Minibinder design review: DUF697 domain-containing protein

The target is a DUF697 domain-containing protein from Bacillota.

Target sequence: MIPKTMAELDQVRESCKFMVNKRATASAAAAVVPLPGVDLGADVTIMMELLPAINRRFGLSPEEIDQLDGEIKAKILVIISSLGSKLVGKFITKELVVAMLKKIGVRVAVKQVSKFIPFVGQAVSAGISFGAMKYLGNSHIDECYEVCKRVIEMQQSA

Starting binder sequence: PSEEDKEKLRKSVKEFKKLHKKAVNTDMDHDEFFERFSKLMAKLQKDPKLLKMFQNFMIKMGVDKFMENVENDNDADSEEIINQ

Predicted structure:
């Protein structure tokens, strides 16, 4: 259910930020262990759980939006479109997450190489995983927050 | 493993817990995390015996339990594994 007050909305954002921090940090901790399959696949699996969970915490899952009254639903879809969001209110596909993580991971990797830090792959992998997950998760939180804020403002003006 | 080796491992575990606790509880930038993580890994890589001990520690502890212990400031599980 969409938060009804700015106080509730702020609490949801804090909860989601903590969840993103925890998952990104756990992924980096896992990179220390030399196990087969420590790669993009693990990050994709985590984000396939995390991004829909963020939608649900803001009350912006596709199911929740689909059940709204037609007038409110239309306004929310316009807000989502105006933000250019690919994730808010949507069924999140593996293909989209892979594409987003690859793009973000390249930017993080280029940044790390330019700093020149001589490493084993585990340290590089951990840094890329942490950065990509934080960026994607926080960007999604910011979009959900903005949608909910505009919904609260509409309801206060009505 | 000698008592000296166990103490080195204990110090490394404490340093990793401290970094991860800060990363979970604050809005740590990815550049800051990467720099701190890289410094800790570089210390371990200079001591291959310690690196192997640390990796075995993380395998025995498990990432989920490590993160739980970080969140709860719990050292009991770590001490049990280190003293094996």
């Amino acid at each position: 259910m969409i938060p009804k007050t700015m106080a509730e909305l702020d609490q949801v954002r804090e909860s989601c930020k903590f969840m993103v921090n925890k998952r990104a940090t756990a992924s980096a901790a896992a990179a220390v262990v030399p196990l087969p399959g420590v790669d993009l696949g693990a990050d994709v699996t985590i984000m396939m759980e995390l991004l829909p969970a963020i939608n649900r915490r803001f009350g912006l899952s596709p199911e929740e939006i689909d059940q709204l009254d037609g007038e409110i639903k239309a306004k929310i879809l316009v807000i989502i479109s105006s933000l250019g969001s690919k994730l808010v209110g949507k069924f999140i596909t593996k293909e989209l997450v892979v594409a987003m993580l690859k793009k973000i991971g390249v930017r993080v990797a280029v940044k790390q190489v330019s700093k020149f830090i001589p490493f084993v792959g585990q340290a590089v992998s951990a840094g890329i995983s942490f950065g990509a997950m934080k960026y994607l998760g926080n960007s999604h939180i910011d979009e959900c927050y903005e949608v909910c804020k505009r919904v609260i403002e509409m309801q206060q003006s009505a | 493993p000698s008592e000296e080796d166990k103490e080195k491992l204990r110090k490394s575990v404490k340093e990793f817990k401290k970094l991860h606790k800060k990363a979970v509880n604050t809005d740590m930038d990815h550049d800051e995390f990467f720099e701190r993580f890289s410094k800790l890994m570089a210390k371990l890589q200079k001591d291959p015996k310690l690196l192997k001990m640390f990796q075995n520690f993380m395998i025995k502890m498990g990432v989920d339990k490590f993160m739980e212990n970080v969140e709860n400031d719990n050292d009991a599980d770590s001490e049990e594994i280190i003293n094996q």

All structures and outcomes here come from computational prediction, and no affinity has been measured.

With the starting binder as the template, M28F + M41A + Q45R gives a large predicted loss. The complex cannot be modelled reliably. Alanine shortens the side chain that rests against target A123, and arginine brings charge toward target V120; either could hurt this nonpolar patch.

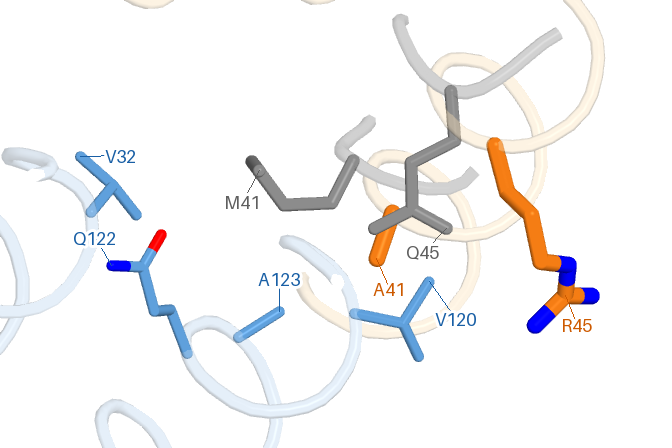
Q45R and M41A near target V120 and A123, with old side chains gray, new ones orange and target residues blue. Dashes in these pictures mark polar contacts in a single prediction; the discussion ignores those that don't recur across predictions.

D29S + E35K + I59V leaves predicted affinity about the same. Binder position 29 still only grazes target F130, position 35 makes no lasting contact, and the shorter valine loosens its hold on target V33. These positions appear to contribute little.

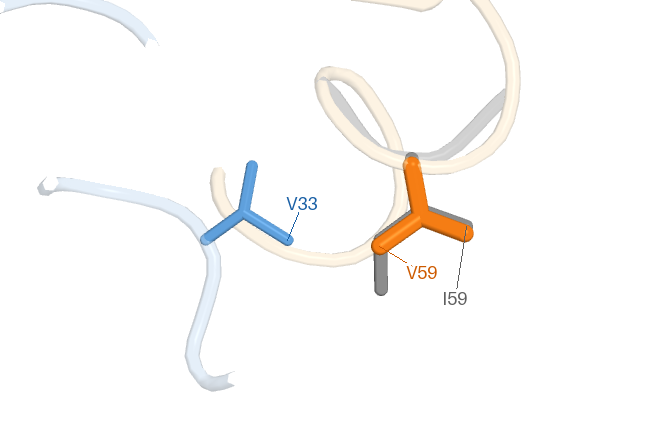
I59V beside target V33.

F54N + Q55L + E71D is expected to reduce affinity sharply. No dependable placement emerges, but the template shows what is at risk. Asparagine replaces a ring that covers target V32, leucine cannot form the side-chain hydrogen bond to that residue's backbone, and aspartate has less reach toward target K22.

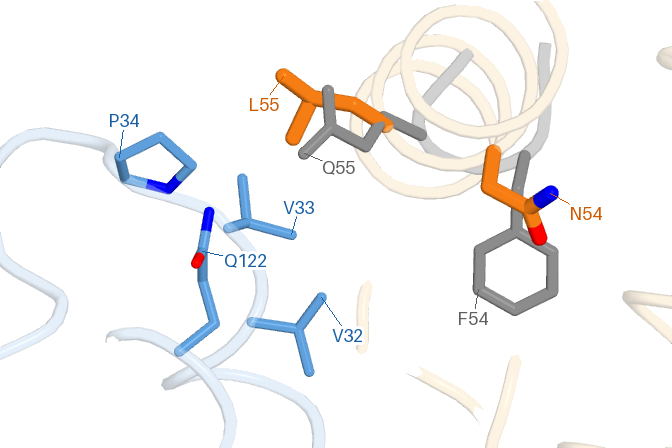
Q55L and F54N near target V32, V33 and P34.

A large predicted loss follows D27Q + F33L + F34K. The binding mode becomes uncertain. The design removes the charge paired with target K134, shrinks the side chain against target A28 and F130, and puts lysine where a ring meets target Q112, I117 and G127. Burying that charge would probably be costly.

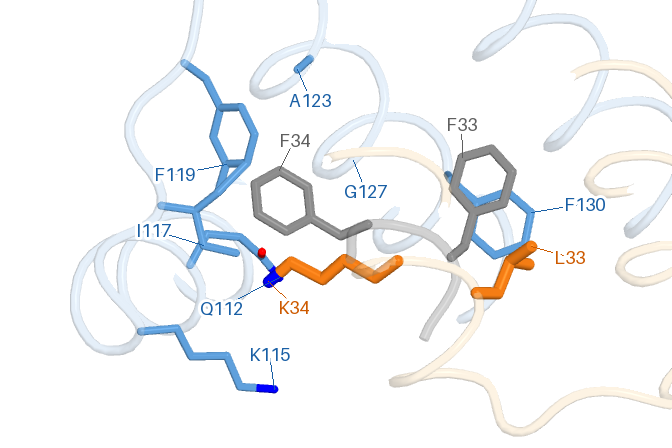
F34K and F33L overlaid on the template's pose, near target Q112, I117, G127 and F130.

H30Y + E71W is expected to reduce affinity. Tyrosine keeps histidine's contacts with target V108 and G131, reaches G127 and hydrogen-bonds to Q112. Tryptophan, however, gives up the salt bridge to target K22 and only brushes F18. That, with several packing contacts lost elsewhere, may outweigh what tyrosine adds.

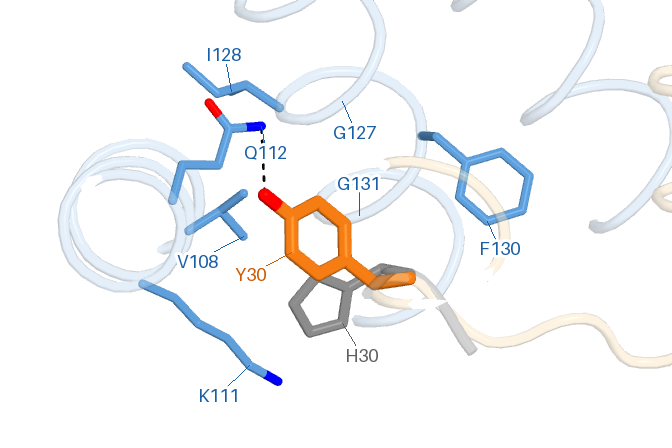
H30Y among target V108, Q112, G127 and G131.

For F34H + F37Y + I59A, the result is a predicted loss. Histidine hydrogen-bonds to target Q112 but leaves I117, tyrosine adds a hydrogen bond to the backbone of target A28, and alanine draws back from target V33. The new bonds may not repay the cost of burying polar groups and thinning the packing.

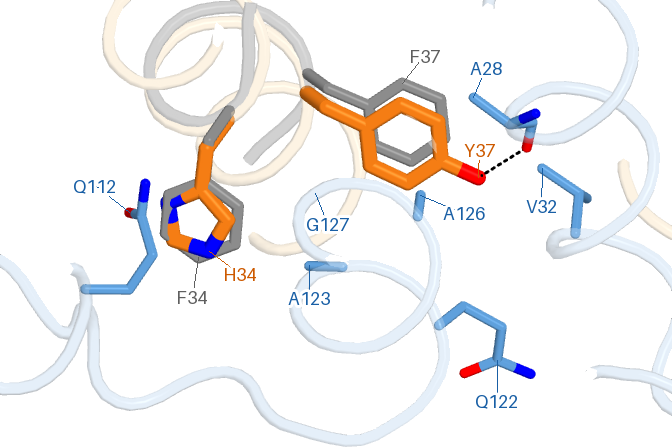
F34H and F37Y near target A28, V32, Q112 and A123.

F34W + M58K + E71M brings a large predicted loss. With no trustworthy model of the complex, the cause is open. Tryptophan may crowd the surface around target G127, lysine adds charge beside nonpolar target V32 and V33, and methionine cannot form the salt bridge to target K22.

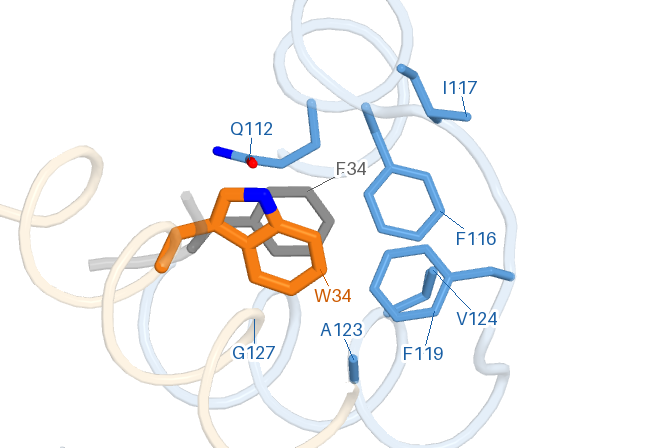
F34W near target Q112, I117 and G127.

Affinity is expected to fall steeply with D29E + F33L + V63L. The binder's placement is unresolved. Its V63 fits against target A26, A29 and A30, a flat stretch where leucine may be too bulky. The ring at binder position 33 is also missing again, while position 29 has little contact to lose.

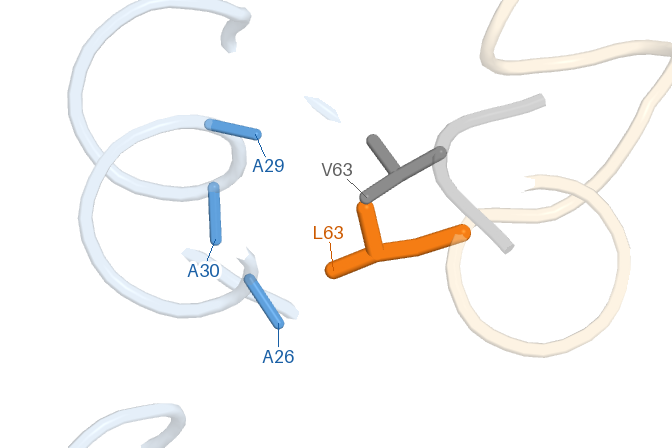
V63L facing target A26, A29 and A30.

M28Q + F33M also produces a large predicted loss. No reliable complex is obtained. Binder M28 only skims target F130 and K134, so F33M is the likelier cause: methionine is hydrophobic but lacks the broad ring that lies against target A28 and F130.

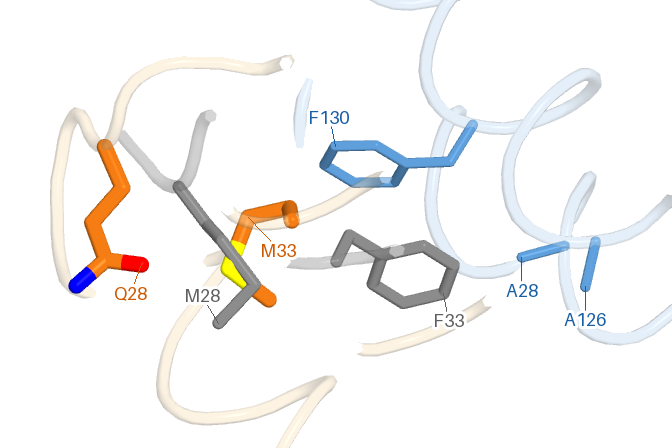
F33M and M28Q near target A28, A126 and F130.

D31E + F33T is expected to reduce affinity greatly. The geometry is again uncertain. Glutamate keeps the charge that pairs with target K111 and K115 but shifts it outward, and small, polar threonine probably leaves target F130 poorly covered.

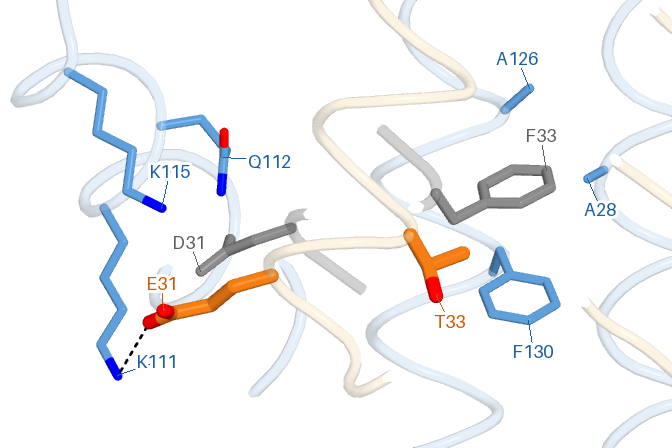
D31E and F33T near target K111, K115 and F130.

The prediction for F16E + D31E + S38I is a large loss. E16 abandons the contact with target V32, and E31 sits only loosely by target K111 and Q112, without aspartate's salt bridges. I38 gains packing against target F116, A123 and V124, apparently too little to compensate.

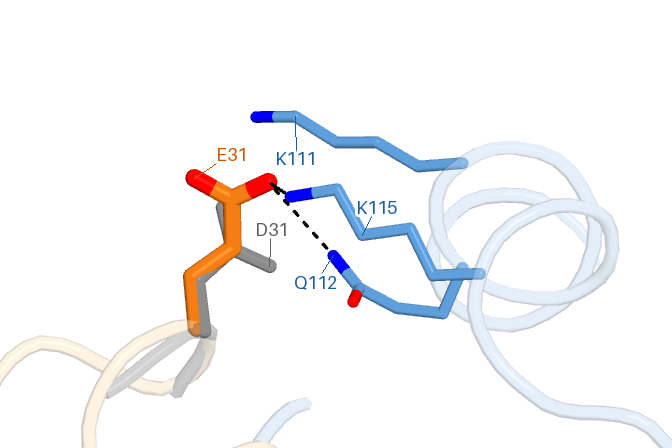
D31E near target K111, Q112 and K115.

F16D + D27S + F37I carries a large predicted loss. Its docking is too uncertain to interpret. In the template, both phenylalanines cover target V32, F37 also spans target A123 and A126, and D27 pairs with target K134. Removing nonpolar cover and a salt bridge together plausibly explains the result.

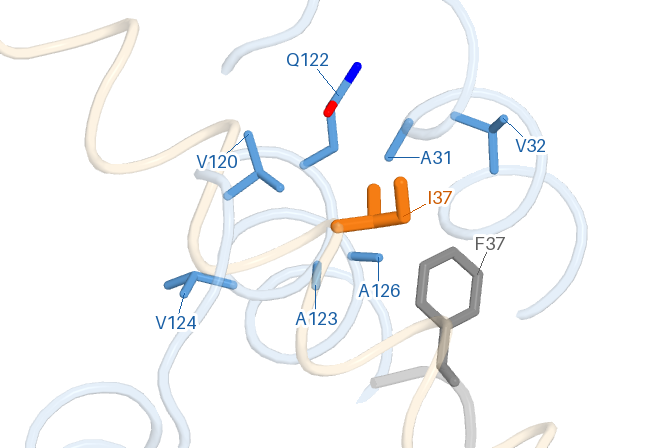
F37I overlaid on the template's pose, near target V32, A123 and A126.

H20I + D29S is expected to enhance affinity, and becomes the template. Isoleucine keeps histidine's contact with target T25 but not A29, while S29 stays marginal. Since D29S appeared earlier in a neutral design, H20I is the likelier contributor. A nonpolar side chain may suit this spot, though the contacts alone do not explain the gain.

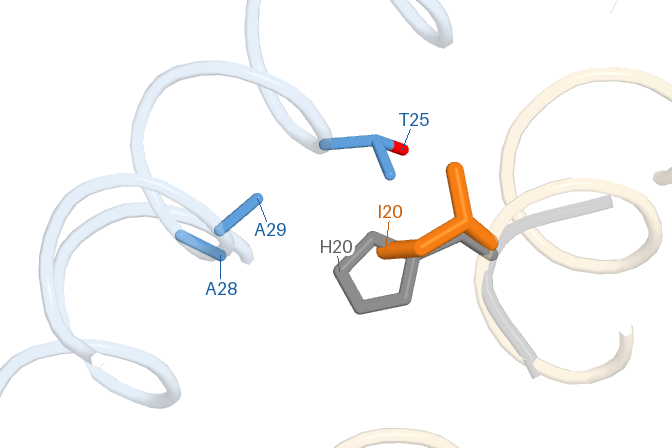
H20I beside target T25, A28 and A29.

I20L + I59E makes no appreciable difference to predicted affinity, so the template stays. Leucine meets target T25 as isoleucine does, suggesting that either aliphatic shape serves. Glutamate largely lets go of target V33, another sign that this contact is dispensable.

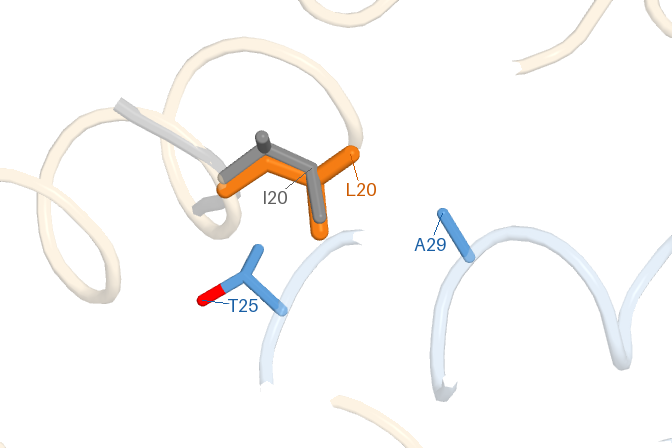
I20L beside target T25 and A29.

Predicted affinity holds steady with N25E + N56E, which is not carried forward. Binder N25 only grazes target F18, N56 has no stable partner, and neither glutamate finds one. The added charges probably face solvent.

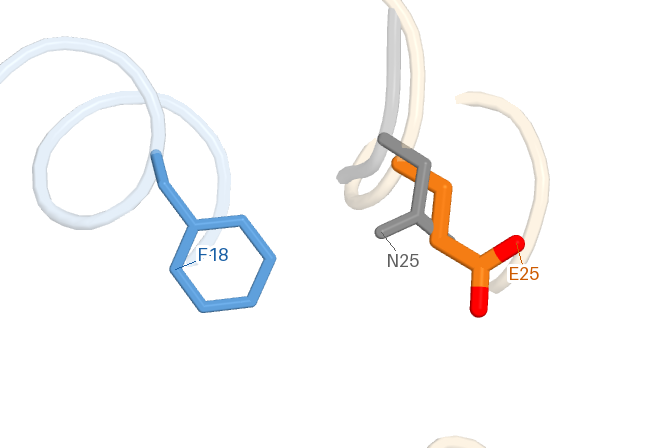
N25E near target F18.

H30Q + Q45K + I59E is neutral in the prediction and leaves the template unchanged. In this template, H30 hydrogen-bonds to target Q112 and the G127 backbone. Glutamine keeps the backbone bond but loses the Q112 bond and the packing against target V108 and G127. K45 lies against target F119 as Q45 does, and E59 again hardly reaches target V33.

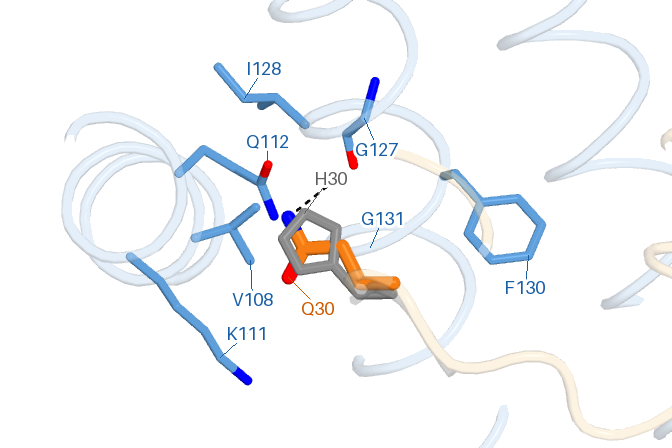
H30Q among target V108, Q112, G127 and G131.

H30Q + F34M + L40I yields a predicted gain and is kept. Q30 retains the hydrogen bond to the target G127 backbone and here also contacts V108. M34 keeps target Q112 and V124, trading I117 and A123 for F119 and G127, while position 40 stays off the interface. Flexible, nonpolar methionine may fit this surface better than a ring, but no design isolates it, and I40 could act through the binder's fold.

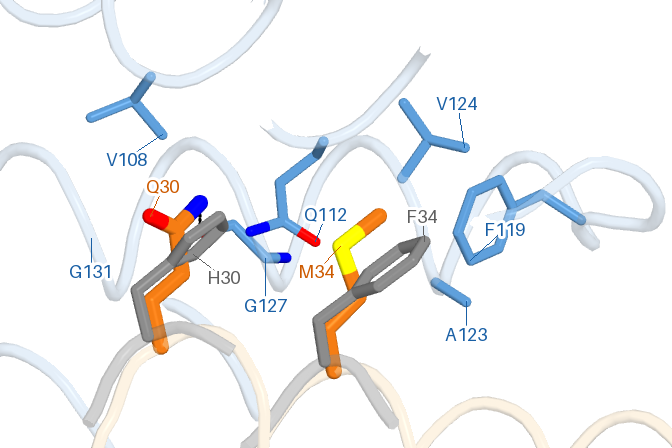
H30Q and F34M near target Q112, F119, V124 and G127.

The best design overall is H20I + D29S + H30Q + F34M + L40I, with a large predicted gain over the start and a confidently modelled interface.

Final binder sequence: PSEEDKEKLRKSVKEFKKLIKKAVNTDMSQDEFMERFSKIMAKLQKDPKLLKMFQNFMIKMGVDKFMENVENDNDADSEEIINQ

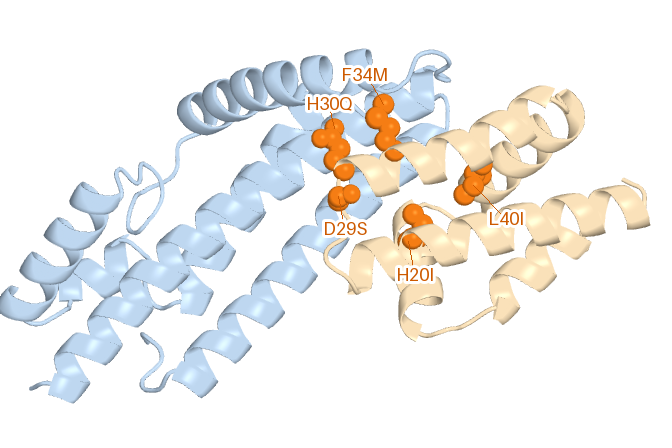
The final complex, with the target pale blue, the binder pale orange and side chains that differ from the start as orange spheres.

The predictions favor nonpolar cover for the target's helical surfaces, rich in small residues, around T25 to V32 and A123 to G131. On the binder, that means phenylalanines at 16, 37 and 54 around target V32, and F33 against target A28 and F130. It also means isoleucine or leucine at 20, a compact valine at 63, and methionine at 34, where phenylalanine is also workable.

Around this core, the predictions favor keeping binder D27, D31 and E71 opposite target K134, K115 and K22. Binder Q55 and either glutamine or histidine at 30 supply hydrogen bonds to the target backbone. Binder positions 25, 35, 56 and 59 appear tolerant, even of charge.

Substitutions to avoid are those that recur in predicted losses: replacing binder F16, F33, F37 or E71, lengthening D31, or putting lysine, histidine or tryptophan at 34. Each is tested only alongside other substitutions, so the individual preferences remain inferences.